The target is a barstar (barnase inhibitor) domain-containing protein from Nocardia.

Target sequence: MAETMSLSQFLAPPDAGSDATAARADARSRRTAGGPVLGALDVGAGPFSGVRFQVPDGYIAREVRGAKMRTTAGVFDEFAAALQFPYYFGDNRDAFDECLRDLDEFVGEAPGYVVVIRDSSGLLADQREDLEWFADAMTQAAEYWAAKGTVFRVVLQQRPPVLSPVELTMADPA

Starting nanobody binder, numbered sequentially along its chain: DVQLVESGGGLVQPGGSLRLSCAASESGLIRRTMAWYRQGPGEQRELVAVILRRGTTFYADSVKGRFTISRDNAKNMVYLLMSNLRPEDTAVYYCNRYRSEPWGQGTQVTVSS

Folding the sequences together gives this model.
């Protein structure tokens, strides 16, 4: 069963949560010291369309299209366009990883960066063996930014196979 | 006042080499993502090479394998080593932080026989 948390808890800075010690004990999901990196919000396109506007003040949120990311090459193209990577970044995993660590130079300085993946059932659907690489790349980017006091998170519209993102809800707990 | 000054341009024959220099008045600037651009006669300014904060480099297809961007943090310098120059490389070359304004004066490179 997947761990469940609200979207606002998922996007919050690590020091905002009173349960940081408990989160550090969970070794089963893709996480940093600041919490899980991948979250799935299993809702339709209407409710999902507003997610990029529900980030904390000052965060930069960019949307990518899972239907265009059926292959690793598609992931490179969509991220490069949405996050404004240099035009000639080389379309390889090492270059992709380096660009994810330079977001403040491309899209501006922010306390947090959020990648919102619409239709994420299409994410690497034609290259499913690459899903573990993708999750590792997102986690390592989040580790890099966390060391600088900056949040990096990925919100998926749907849970792709193989991955175990935290399950997100729109409402905060009562 | 933080300034970037390009230098090292000149007239060279096809096949020749030049090293362009970009000097910063403060060390903080050249530690950012830095780029070389060029603008040929009557053309739009185009990105030529980028060096990321962590040292990874990217190049336009037209110069890949012939040009090398590098950085010397101790000297507050960014360089563009150009080899096997062609007439189409003729342009004013500009150094700047990636996607930043304003532009300096640049340095003229002319490749002609």
């Amino acid at each position: 069963m997947a761990e469940t948390m609200s979207l606002s808890q998922f996007l919050a800075p690590p020091d905002a949560g009173s349960d940081a010690t408990a989160a550090r004990a969970d070794a089963r999901s893709r996480r940093t010291a600041g919490g899980p990196v991948l979250g799935a919000l299993d809702v339709g396109a209407g409710p999902f369309s507003g997610v990029r506007f529900q980030v904390p003040d000052g965060y930069i949120a960019r949307e990518v299209r899972g239907a265009k990311m059926r292959t690793t090459a598609g992931v490179f193209d969509e991220f490069a366009a949405a996050l404004q990577f240099p035009y000639y970044f080389g379309d390889n995993r090492d270059a992709f990883d380096e660009c994810l660590r330079d977001l403040d130079e491309f899209v501006g300085e922010a306390p947090g960066y959020v990648v919102v993946i619409r239709d994420s059932s299409g994410l690497l659907a034609d290259q499913r063996e690459d899903l573990e690489w993708f999750a590792d790349a997102m986690t390592q980017a989040a580790e890099y930014w966390a060391a600088k006091g900056t949040v990096f998170r990925v919100v998926l519209q749907q849970r792709p196979p193989v991955l175990s993102p935290v399950e997100l809800t729109m409402a905060d707990p009562a | 006042d933080v300034q970037l000054v390009e230098s090292g341009g000149g007239l060279v024959q096809p096949g020749g080499s030049l090293r362009l220099s970009c000097a910063a008045s403060e060390s903080g600037l050249i530690r950012r993502t830095m780029a070389w651009y060029r603008q040929g006669p009557g053309e739009q300014r185009e990105l030529v090479a980028v060096i990321l904060r962590r040292g990874t480099t990217f190049y336009a297809d037209s110069v890949k394998g012939r040009f090398t961007i590098s950085r010397d943090n101790a000297k507050n310098m960014v360089y563009l080593l150009m080899s096997n120059l062609r007439p189409e490389d003729t342009a004013v070359y500009y150094c700047n932080r990636y996607r930043s304004e304003p532009w300096g004066q640049g340095t003229q490179v002319t490749v002609s026989s």

All structures and shifts in binding described here are computational predictions, not measurements.

What does R54K do in the binder's CDR2 loop? It is predicted to be severely damaging. The arginine forms a salt bridge with target E98 and rests against target R101 despite their like charges. Lysine keeps the positive charge, yet the variant cannot be placed reliably on the target, suggesting that arginine's reach or broad tip matters.

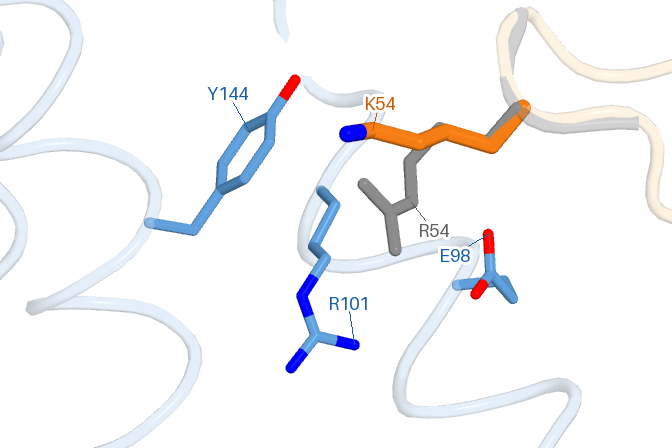
R54K is shown with the old side chain in gray, the new one in orange and target E98, R101 and Y144 in blue. Throughout, dashed lines are the polar contacts of just the one model drawn; the description keeps to bonds found in a majority of the models.

How does R54W fare at the same position? It ranks lower than the starting design, and its docking is uncertain. Tryptophan offers a flat surface that could stack against target R101, but it cannot replace the salt bridge to target E98.

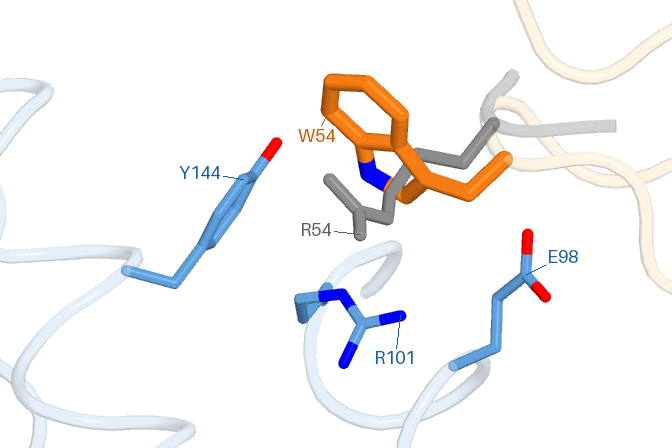
R54W is shown beside target E98, R101 and Y144.

What about Y59W, further along CDR2? It is predicted to be tolerated, with no real gain, and is not kept. The tyrosine only grazes target Y88 and the tryptophan finds no lasting contact, so little seems to be at stake.

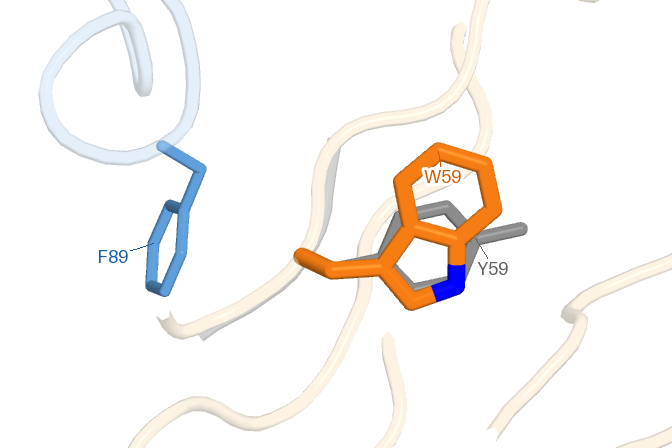
Y59W is shown with target F89.

What follows from R32Y in CDR1? The variant ranks about level, so the starting sequence remains the working design. Arginine's salt bridges to target E105 and E109 give way to a faint touch on E105. Elsewhere, hydrogen bonds appear to target Q84, Y87 and Y88, while some contacts with target D102, E105 and F106 disappear. The gains and losses may cancel.

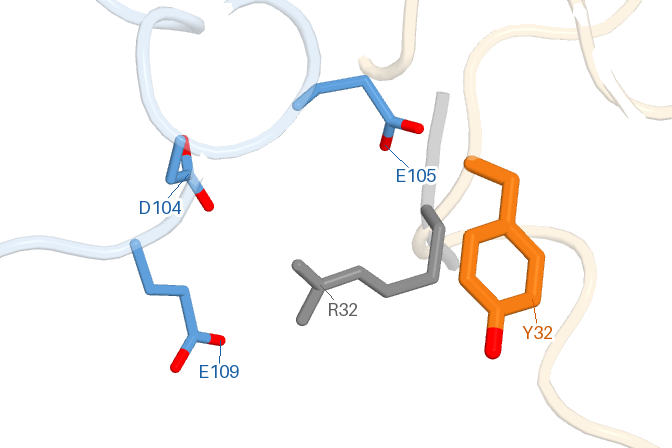
R32Y is shown near target D104, E105 and E109.

How does T33I+Y59G, spanning CDR1 and CDR2, compare? It is inferior by the score, with no dependable binding arrangement. Isoleucine cannot make threonine's hydrogen bond to target D102 and adds bulk beside target E105. Glycine removes the light touch on target Y88 and may loosen the binder's backbone. Either change could be responsible.

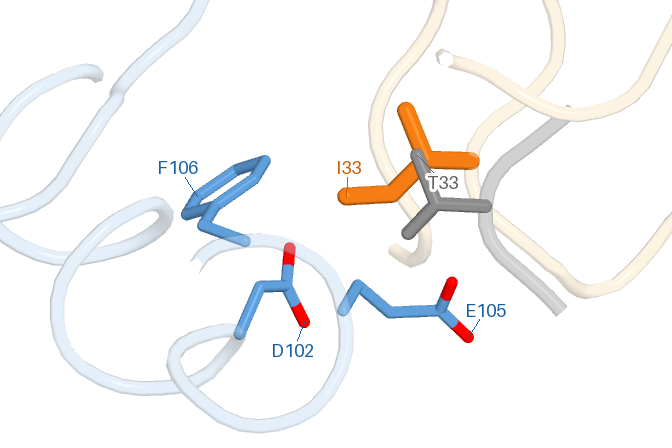
T33I is shown with target D102, E105 and F106.

What happens with R53H+R99K, in CDR2 and CDR3? This variant ranks far lower. Binder R53 forms salt bridges with target D102, D104 and E105 and a hydrogen bond to the backbone of target R101, while binder R99 lies against target Q84. Histidine is shorter and mostly neutral, and lysine reshapes the charged tip. With the new complex uncertain, the contacts cannot show which matters.

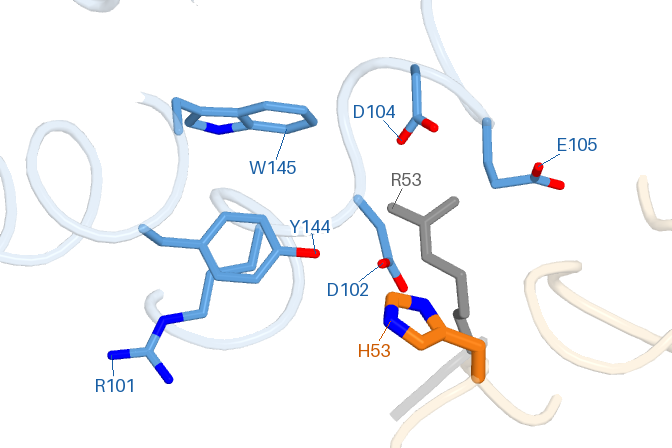
R53H is shown among target R101, D102, D104, E105, Y144 and W145.

And R53S+T56F, both in CDR2? The pair is predicted to be advantageous and becomes the working design. Serine gives up arginine's salt bridges but hydrogen-bonds to target D102. Where threonine meets only target E98, phenylalanine spreads across D94, A95 and E98 on the target's helical surface. Binder L52 also gains contact with target D102, and binder R54 with target Y144. Broader packing may outweigh the lost charge pairs, though neither change can be credited alone.

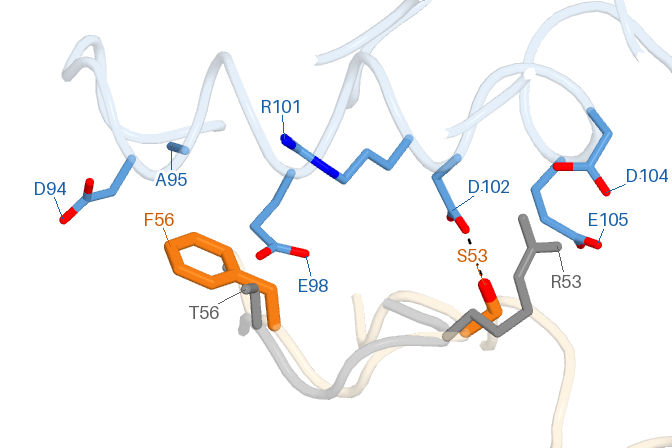
R53S+T56F is shown against target D94, A95, E98, R101, D102, D104 and E105.

What is the effect of R97Q+Y98G in CDR3? By the score it is greatly inferior to the working design, and no trustworthy complex emerges. Glutamine lacks the charge for binder R97's salt bridge to target E105. Glycine removes a side chain that covers target P86 and F106, at a position that also hydrogen-bonds to the backbone of target Q84. Both losses could contribute.

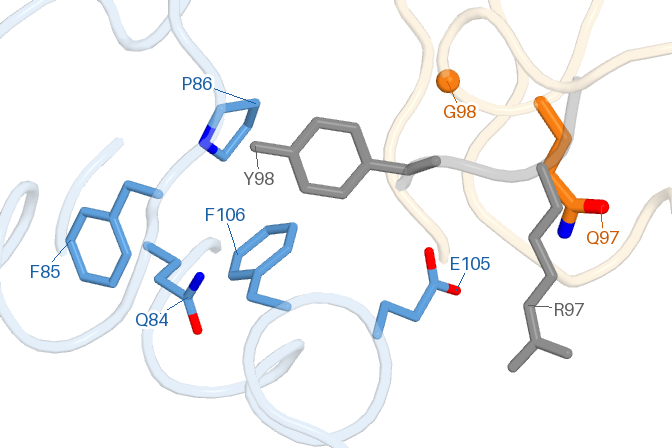
R97Q+Y98G is shown with target Q84, F85, P86, E105 and F106.

Where does S53E+Y98E, in CDR2 and CDR3, stand? It ranks much lower, and its position on the target is unresolved. One glutamate replaces the serine bonded to acidic target D102, probably inviting repulsion. The other puts a charge where a ring meets nonpolar target P86 and F106. Their effects cannot be separated here.

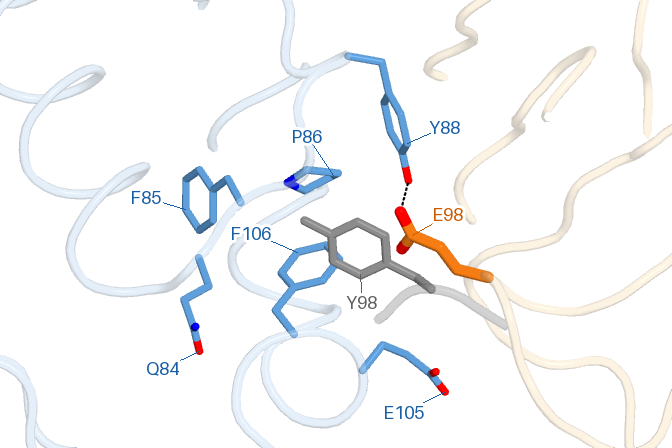
Y98E is shown near target Q84, F85, P86, Y88, E105 and F106.

What does Y98F do on its own? It is superior by the score and is carried forward. Phenylalanine, which is tyrosine without the hydroxyl, stays against target P86 and F106 but loses the hydrogen bond to the backbone of target Q84. Binder R99 now bonds to the backbone of target Q84 and F85, while binder F58 loses contact with target Y88. The ring appears to be the useful part, and dropping the hydroxyl may make room for its neighbor.

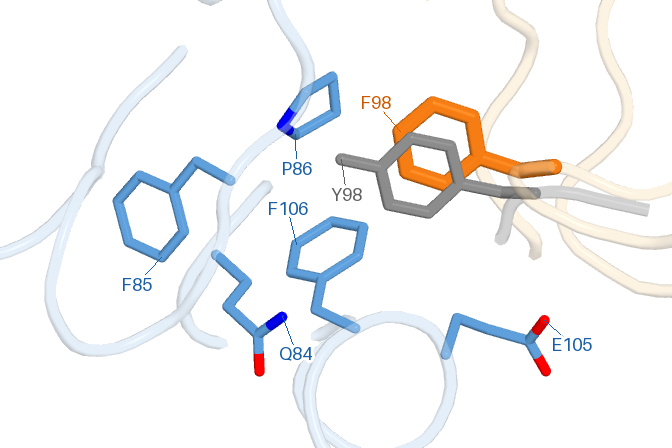
Y98F is shown with target Q84, F85, P86, E105 and F106.

How does CDR2 respond to L52K+F56Y? The combination is predicted to be highly damaging, leaving the binder without a convincing placement. Binder L52 nestles among target E98, C99, D102 and F106, where lysine would introduce a charge. Tyrosine adds a hydroxyl to the ring lying over target D94, A95 and E98. This variant alone cannot apportion the harm.

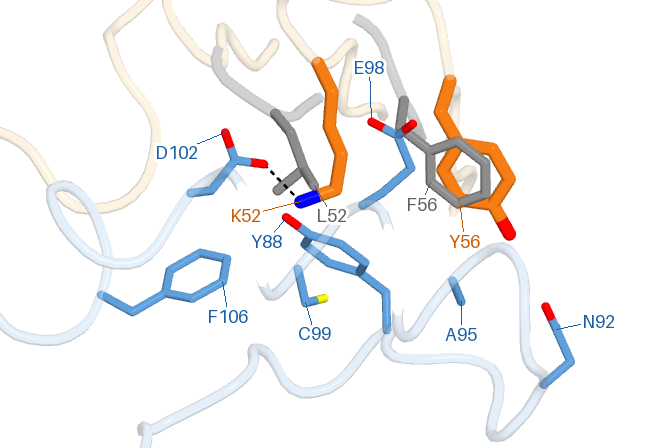
L52K+F56Y is shown among target Y88, N92, A95, E98, C99, D102 and F106.

What if L52K is made alone? It too ranks far below the working design, again with uncertain docking, so the lysine is sufficient for a large drop. Although target E98 and D102 are acidic, the spot beside target C99 and F106 probably needs a nonpolar side chain. The effect of F56Y alone remains unknown.

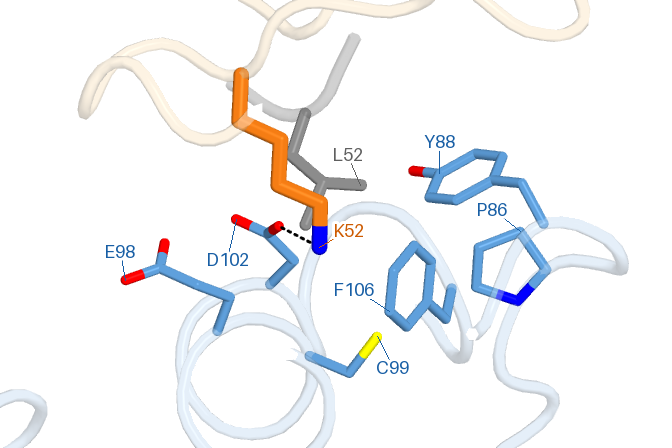
L52K is shown with target P86, Y88, E98, C99, D102 and F106.

What comes of F58W in CDR2? The score marks it as far inferior. Phenylalanine fits among target P86, F89, A95 and C99, a largely hydrophobic cluster, whereas the tryptophan variant yields no reliable fit. Its larger double ring may be too bulky for the space.

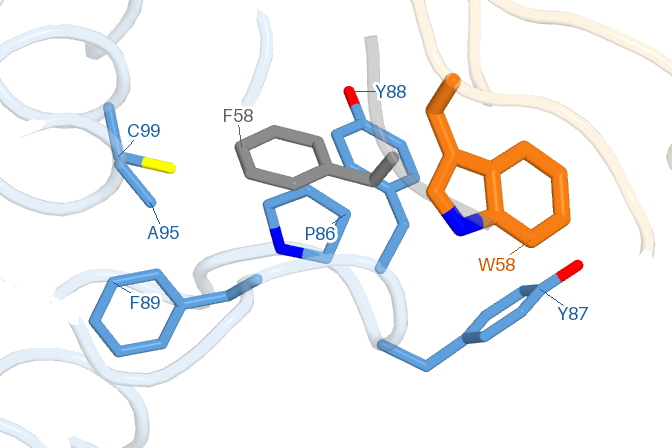
F58W is shown amid target P86, Y87, Y88, F89, A95 and C99.

How does T33V in CDR1 turn out? It ranks higher and joins the working design. Valine has nearly threonine's shape, with a methyl in place of the hydroxyl. It loses the hydrogen bond to target D102 but sits against target D102, E105 and F106, and its backbone still bonds to E105. Binder L52 no longer touches target D102. Compact nonpolar packing seems to suit this site; the earlier isoleucine may be too large, or may be let down by the accompanying Y59G.

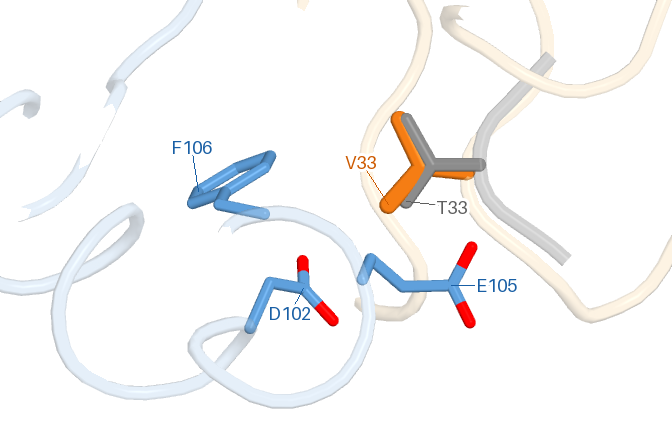
T33V is shown beside target D102, E105 and F106.

What does F98P do in CDR3? It is predicted to be strongly damaging. Phenylalanine covers target P86 and F106, while proline makes no persistent contact. Binder V33 also loses its backbone hydrogen bond to target E105, and binder L52 parts from target F106. Losing the aromatic ring and constraining the loop probably unsettles the surrounding interface.

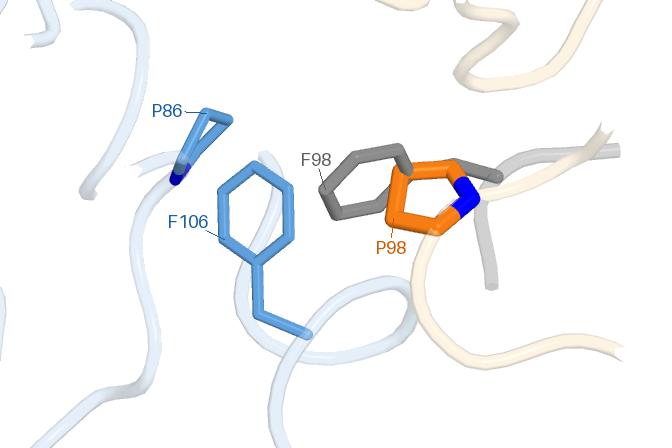
F98P is shown with target P86 and F106.

Which design ranks highest overall? It carries T33V+R53S+T56F+Y98F, ranks far above the start and has a confidently predicted interface.

Final sequence: DVQLVESGGGLVQPGGSLRLSCAASESGLIRRVMAWYRQGPGEQRELVAVILSRGFTFYADSVKGRFTISRDNAKNMVYLLMSNLRPEDTAVYYCNRFRSEPWGQGTQVTVSS

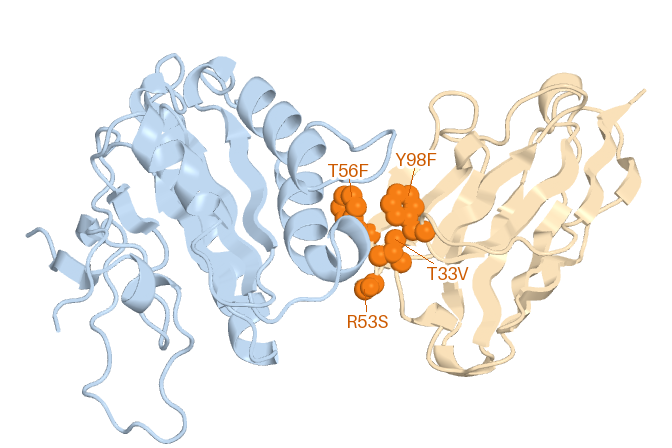
The whole final complex is shown with the target in pale blue, the binder in pale orange and the side chains that differ from the start as orange spheres.

What does this target want from a binder? The predictions favor a nonpolar core, despite the target's many acidic residues. Binder F58 fills the space by target P86, F89, A95 and C99, while binder L52, a compact V33 and an aromatic F98 gather around target F106. Binder F56, over target D94, A95 and E98, is favored together with a small, polar S53 bonded to target D102.

Around that core, the favored design keeps its arginines: R54 pairs with target E98, R97 pairs with target E105, and R99 bonds to the target backbone at Q84 and F85. Only R54 among these is tested alone, while binder positions 32 and 59 each tolerate an aromatic replacement. The predictions argue against lysine at binder position 52, lysine or tryptophan at 54, tryptophan at 58 and loss of the aromatic ring at 98.